The target was a site-specific integrase from Flavobacteriaceae, possibly a single domain of it.

Target sequence: MKTFTKGKDLKFNELNYDFIKKFERYYLAKGNSINSLSVYLRAIKAIYNKGIKAGLVEKEAYPFTNYSIRQTPTEKRALKIEDIRKILELEIPKDMVLYRYRNYFICSFLLYGMNFTDMCYLKLENIIDGRIKFRRRKTSKLYDIKVTKQLAEILNTYVKGKEKDDYIFPVIKRENPELQEREISWERQRYNRGLKTIGELCGIEQKLTTYVSRHSFAT

Starting minibinder: DEDEEDEDEEEEKETFQQFFSVLAAALGEYMGRPDFSIASYSKTQKKNAKLYMEDFADDDDDAELLEELKDALKEDFGFDFDEEEE

Backbone model:
Amino acid sequence: MKTFTKGKDLKFNELNYDFIKKFERYYLAKGNSINSLSVYLRAIKAIYNKGIKAGLVEKEAYPFTNYSIRQTPTEKRALKIEDIRKILELEIPKDMVLYRYRNYFICSFLLYGMNFTDMCYLKLENIIDGRIKFRRRKTSKLYDIKVTKQLAEILNTYVKGKEKDDYIFPVIKRENPELQEREISWERQRYNRGLKTIGELCGIEQKLTTYVSRHSFAT
Amino acid sequence: DEDEEDEDEEEEKETFQQFFSVLAAALGEYMGRPDFSIASYSKTQKKNAKLYMEDFADDDDDAELLEELKDALKEDFGFDFDEEEE
């Protein structure tokens, strides 16, 4: 197995199939759960896949060819309805960036927990007869969501002066798809940091992330 | 603009390697491997790993995984990526 890294402090070749099997045995033997184990293994797998795609790791180094990551269904923590209301009612000056992040979160909730990436790809043409009709890029799943009064009020902030093929939210500005993915990633980071601030201002003990709106809706 | 984006790509790839190395060190240390120590990484290396973890999420599923990973590393190793930095 080729190691990718040549850094003096890096031990890429140590995270091979044998290492993963030994870690699995040791971690579970300590009484840890399959789901906790799966977090580490899914992270390593994702890192390897991205490294291979970027040319930083050889495909032959991939340790999951013959290893299946197991996990069991887990309950995700959702916000209470009263916490959602606190976020909705939080007074934020409209010229502050934090106002944008509050709007993203509420829109995600009102869009049946639509994830941030899908929201970024929403265009004005997706608003048809008072509904959001949008086909997910990765799954081809079709969203068909009623635009409530509250959602319409927020969306009106973003649609003024735009054409039907324009994006609703002010995230994607480039035409190159790879640059668009970067713009979304950078905005997601800022959005997550903004959500931490929003949670503090609202007195919400649960950590707010872009992911939480999705789980809060589903519960 | 283009030069700034090229520098960002180089920094992202460099921090990718730092993140991978920090994760490997944590798991090896958990198993009692003497060559693995998360405490041996400099403040700069840990900061770079945190930046890559934040840039790692290409989509919302990756972002969820990242938050789960942060929680696991904090619980199992006391490694808190969200501590304020100097």

All structures and binding effects described here were predicted by computation, and none was measured.

The first design, S21T with L69S, was a large predicted regression from the starting baseline. In the binder's third helix, Leu69 had rested against target Tyr40 and Ala43, which serine only grazed. Thr21, in the first helix, merely brushed target Phe12. Lost hydrophobic packing at 69 seemed the likelier cause, though neither mutation was tested alone.

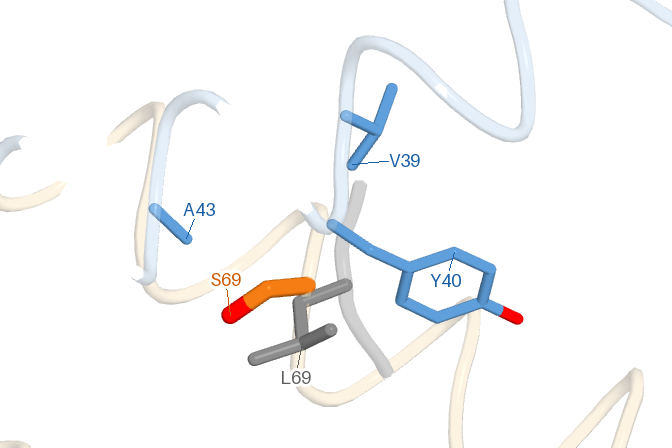
L69S beside target Val39, Tyr40 and Ala43, with the old side chain gray, the new one orange and target residues blue. These views use one predicted model apiece and draw its polar contacts as dashes; only those that persist from model to model count as bonds in the text.

Y52L, L65F, E68V and A72S left a much weaker predicted binder. In the third helix, Phe65 added target Val39 and Ala43 to its contacts, but Val68 could not keep glutamate's salt bridge to target Arg42. Positions 52 and 72 kept their partners. The binder shifted, and the added packing may not have made up for the lost charge pair.

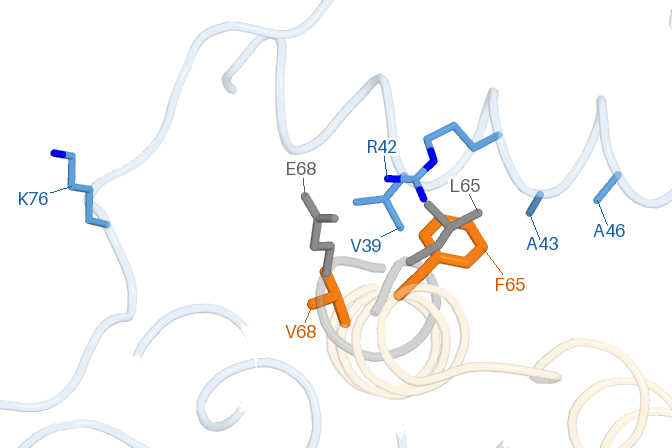
L65F and E68V with target Val39, Arg42 and Ala43.

Modeled next were Y41I, D58E, D59I and E68N, which appeared to impair binding severely. Binder Asp58, Asp59 and Glu68 had formed salt bridges with target Lys50, Lys138 and Arg42, respectively, while loop residue Tyr41 had no stable partner. The variant could not be placed reliably, so blaming the lost negative charge remained an inference.

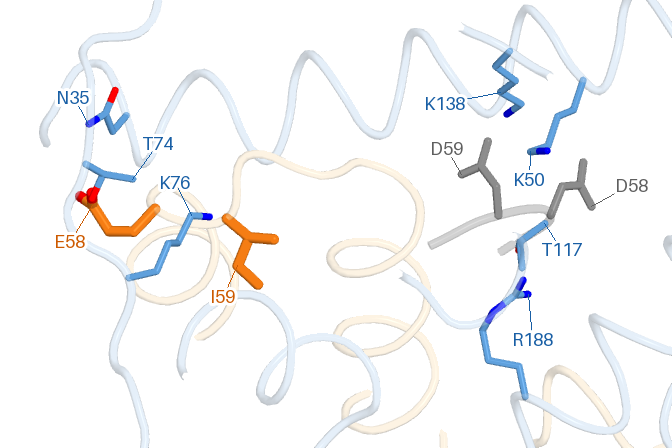
D58E and D59I laid onto the earlier pose, with target residues including Lys50, Lys138 and Arg188.

With D59M and E67N, binding was likely to be far poorer. These mutations neutralized a loop acid paired with target Lys138 and a third-helix acid paired with target Lys207. No dependable arrangement of the complex emerged, though weaker attraction to these lysines was a plausible reason.

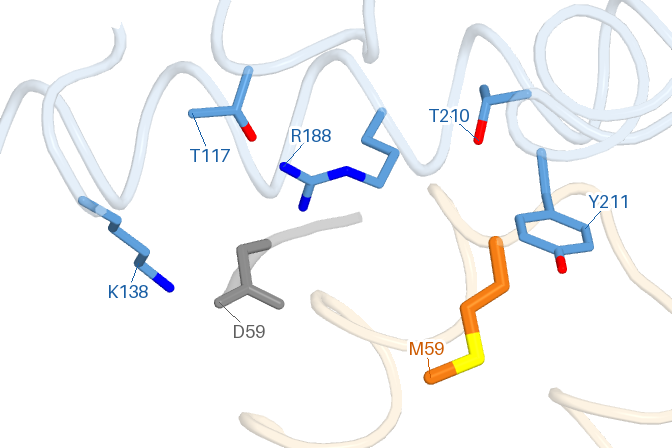
D59M laid onto the earlier pose, with target Thr117, Lys138 and Arg188.

For F16I, S21N, F36H and L69F, the predicted binding outlook was positive, and all four entered the baseline. In the first helix, Ile16 exchanged target Ile47 for Lys50 while keeping Gly51 and Leu56. Phe69 stayed against target Tyr40 and traded Ala43 for Val39, preserving the nonpolar bulk that serine had lacked. Asn21 had no lasting contact, and loop residue His36 gave up target Lys11, Glu14 and Phe19. Repacking may have helped, but no single mutation could be credited.

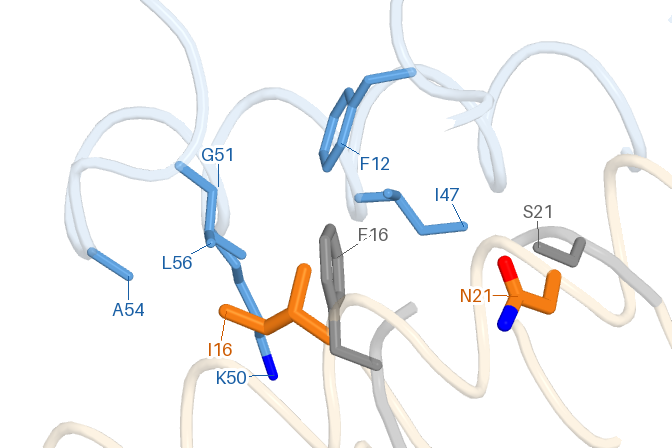
F16I and S21N with target Phe12, Ile47, Lys50, Gly51 and Leu56, the old binder laid onto the new pose.

The design with E11D, L23M, H36G and E54R was a predicted step back from the baseline. Met23, in the first helix, touched target Ala43, Ile44 and Ile47 just as leucine had, and the other mutated sites had little or no contact before or after. These contacts did not explain the decline, although elsewhere binder Ile16 lost target Gly51 and binder Glu64 lost a hydrogen bond to target His215.

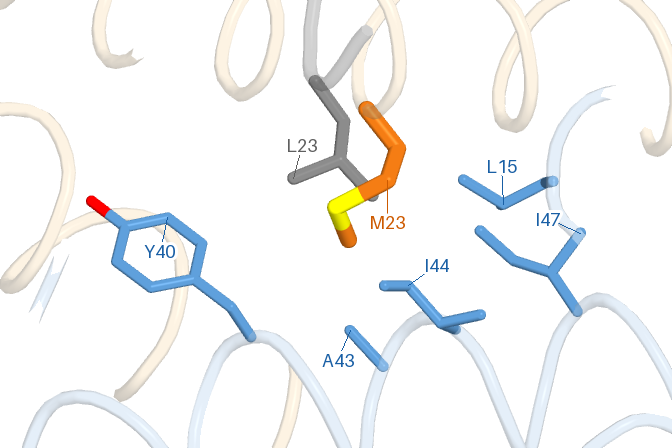
L23M among target Leu15, Tyr40, Ala43, Ile44 and Ile47.

R33M and D60M left the binder far weaker in the prediction. Asp60, at the start of the third helix, had hydrogen-bonded to the backbone of target Phe116 and Thr117 and to the Thr117 side chain, and had paired with Arg188. Met60 instead lay against target Ala46 in a shifted pose. Loop residue 33 swapped a salt bridge with target Glu14 for contact with Phe19. Methionine cannot reproduce a carboxylate's polar network, which probably contributed.

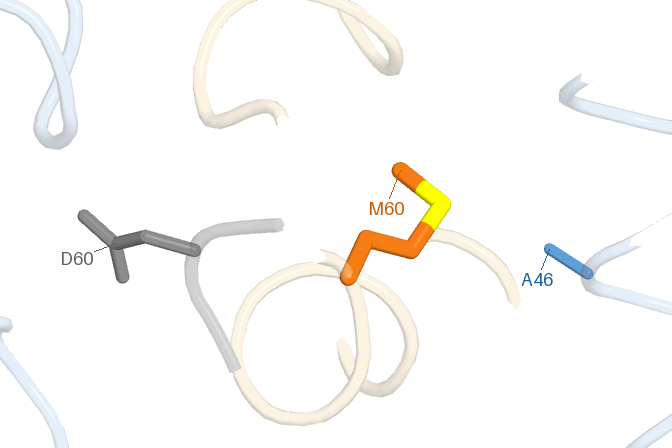
D60M with target Ala46, the old binder laid onto the new pose.

When modeled, E14D with L23Q appeared to impair binding. Both lay in the first helix, where Asp14 picked up target Met1 and Gln23 kept target Ala43 and Ile44 but lost Ile47. A polar amide was presumably a poor match for that hydrophobic patch.

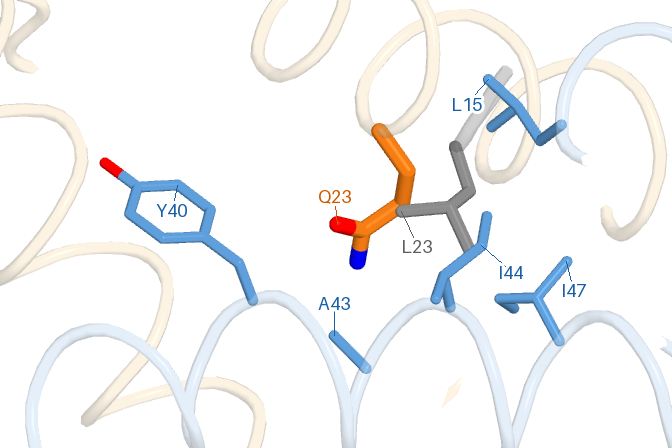
L23Q with target Ala43, Ile44 and Ile47.

Once K50I and E68N were made, binding was expected to be poorer. Binder position 50, in the second helix, had no consistent contact in either form. Asn68 still touched target Val39, but the salt bridge to Arg42 was gone, suggesting that the charge of Glu68 mattered beyond its packing.

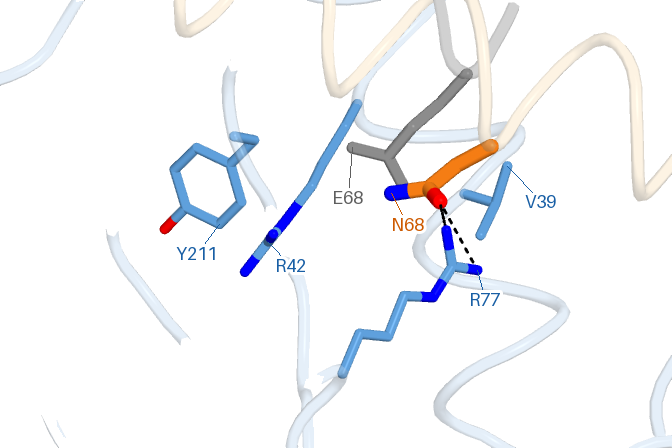
E68N with target Val39, Arg42, Arg77 and Tyr211.

The computed outlook for E14K with F19L was negative. In the first helix, position 14 stayed free of the target, and Leu19 met target Ile47 as phenylalanine had. The smaller side chain may have covered it less well, and binder Ile16 lost target Gly51, but the contacts offered no clear explanation.

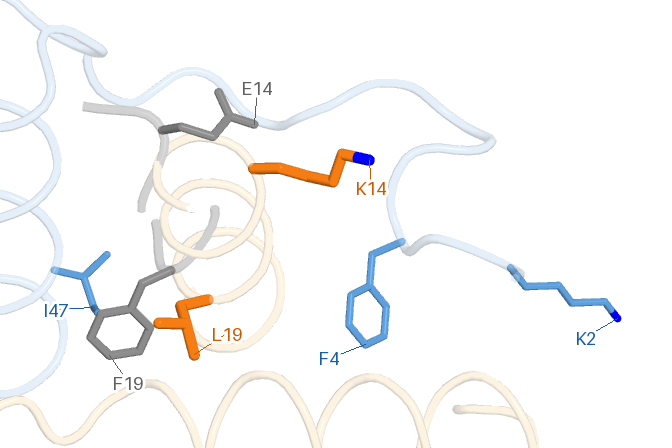
F19L and E14K with target Lys2, Phe4 and Ile47.

F19R, L65Y, E67H and E68D together gave a steep predicted regression. In the baseline, binder Phe19 had covered target Ile47, Leu65 and Glu68 had engaged target Arg42, and Glu67 had no persistent partner. The variant's placement was too uncertain to show new contacts. Putting a charge beside Ile47 and shortening the acid that reached Arg42 were both possible costs.

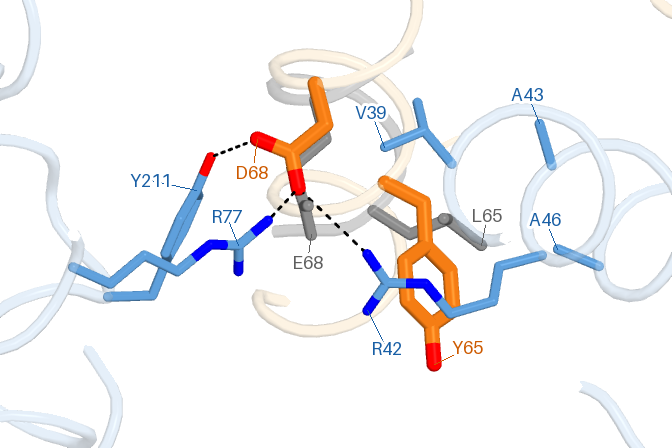
E68D and L65Y with target Val39, Arg42 and Ala43.

K13A, L27V, D58I and D59L made for a weaker predicted binder. In the first helix, Ala13 lost target Ala54, and the shorter Val27 kept target Phe19 and Phe23 but no longer reached Tyr40 or Ile44. In the loop, Ile58 forfeited the salt bridge to target Lys50, although Leu59 made a backbone hydrogen bond to that residue. The pose moved, perhaps reflecting both thinner packing and lost charge.

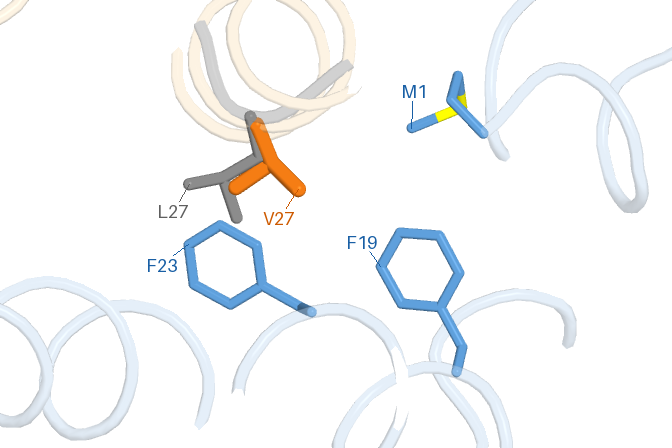
L27V with target Met1, Phe19 and Phe23, the old binder laid onto the new pose.

The next model carried E54P, F56Y, D60L and A63F, which appeared to weaken binding greatly. Phe56, in the second helix, had nestled against target Ala46, Ile47 and Lys50, whereas Tyr56 only skimmed Lys50. Leu60 lost aspartate's polar network and scarcely reached target Ala46. In the altered pose, Pro54 met target Arg188 and Phe63 met Tyr211, but binder Asp58 and Asp62 parted from target Lys50. The new nonpolar contacts apparently could not offset these losses.

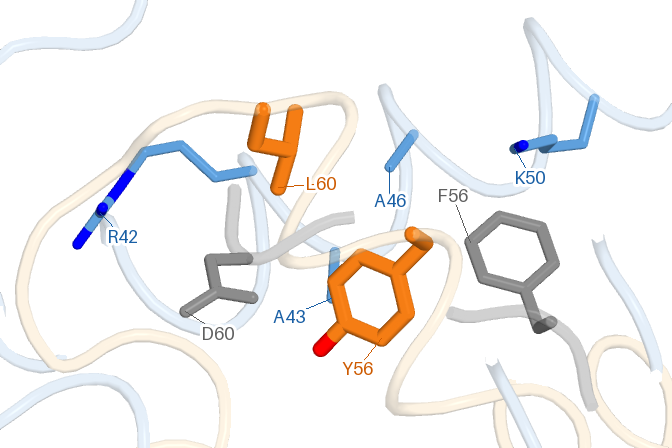
D60L and F56Y with target Arg42, Ala43, Ala46 and Lys50, the old binder laid onto the new pose.

With I16V and L23G, binding was likely to be much poorer. Val16 lost isoleucine's contacts with target Lys50, Gly51 and Leu56. Gly23 hardly reached target Ile44, where leucine had spanned Ala43, Ile44 and Ile47. Both mutations removed hydrophobic bulk, and glycine may also have destabilized the first helix.

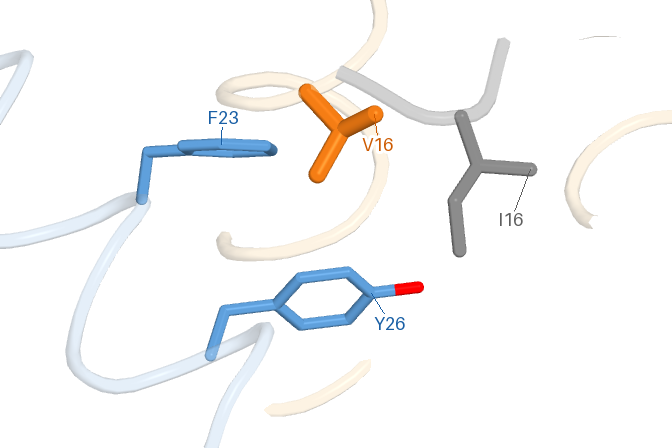
I16V with target Phe23 and Tyr26, the old binder laid onto the new pose.

For F20V, H36P, E54K and D58I, the modeled outlook was unfavorable. Val20, in the first helix, retained target Phe12 and Ile47 but lost Lys11 and Leu15. Ile58 traded the salt bridge with target Lys50 for contact with Glu181, Lys54 engaged target Gln189, and position 36 remained unpartnered. Losing the aromatic ring or the acid could have outweighed the gains.

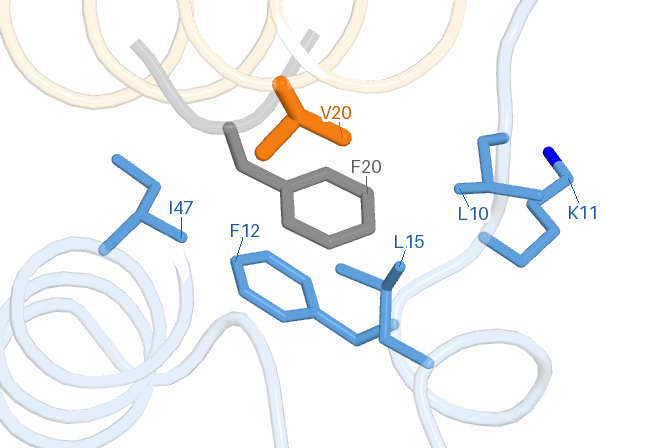
F20V with target Leu10, Lys11, Phe12, Leu15 and Ile47.

G28D with A63E was a predicted improvement on the baseline, and both mutations were kept. In the third helix, Ala63 had only brushed target Arg188, whereas Glu63 lay along it and hydrogen-bonded to Asn192. Asp28 replaced a first-helix glycine that had no regular contact, placing a like charge near target Glu14. Glu63 therefore looked the more helpful, though it was not tested alone. Binder Gln17 and Asn21 also gained hydrogen bonds to the backbone of target Leu10, but these had appeared in poorer designs too.

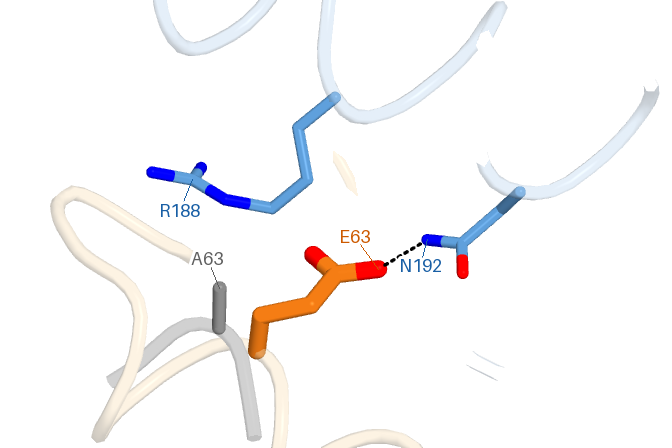
A63E with target Arg188 and Asn192.

This last design was the best overall, with a confidently modeled interface and far better predicted binding than the start. It carried F16I, S21N, G28D, F36H, A63E and L69F.

Final sequence: DEDEEDEDEEEEKETIQQFFNVLAAALDEYMGRPDHSIASYSKTQKKNAKLYMEDFADDDDDEELLEEFKDALKEDFGFDFDEEEE

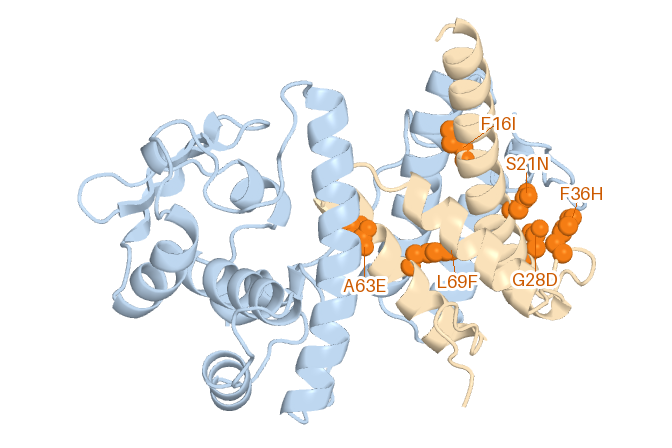
The whole final complex, with the target pale blue, the binder pale orange and side chains that differ from the start as orange spheres.

The predictions favored a binder with a bulky hydrophobic face and an acidic stretch. On the first helix, that meant Ile16 by target Leu56, Phe19 and Phe20 around target Ile47, Leu23 on target Ala43, Ile44 and Ile47, and Leu27 reaching target Phe23 and Tyr40. Binder Phe56 and a large nonpolar residue at 69 extended this face. Binder Tyr30 and Met31 covered target Phe23 and Tyr26 but were never varied.

In the acidic stretch, the models favored Asp58 and Asp62 facing target Lys50, Asp59 facing Lys138, and Glu68 reaching Arg42. They also favored Asp60 between the target's Phe116 backbone and Arg188, Glu63 by target Arg188 and Asn192, and Glu64 and Glu67 paired with further basic target residues.

The predictions argued against shrinking the hydrophobic side chains or making them polar, and against neutralizing the acids at 58, 59, 60 and 68, even in exchange for new nonpolar contacts. Because every design combined mutations, these broad patterns were better supported than the preference at any one position.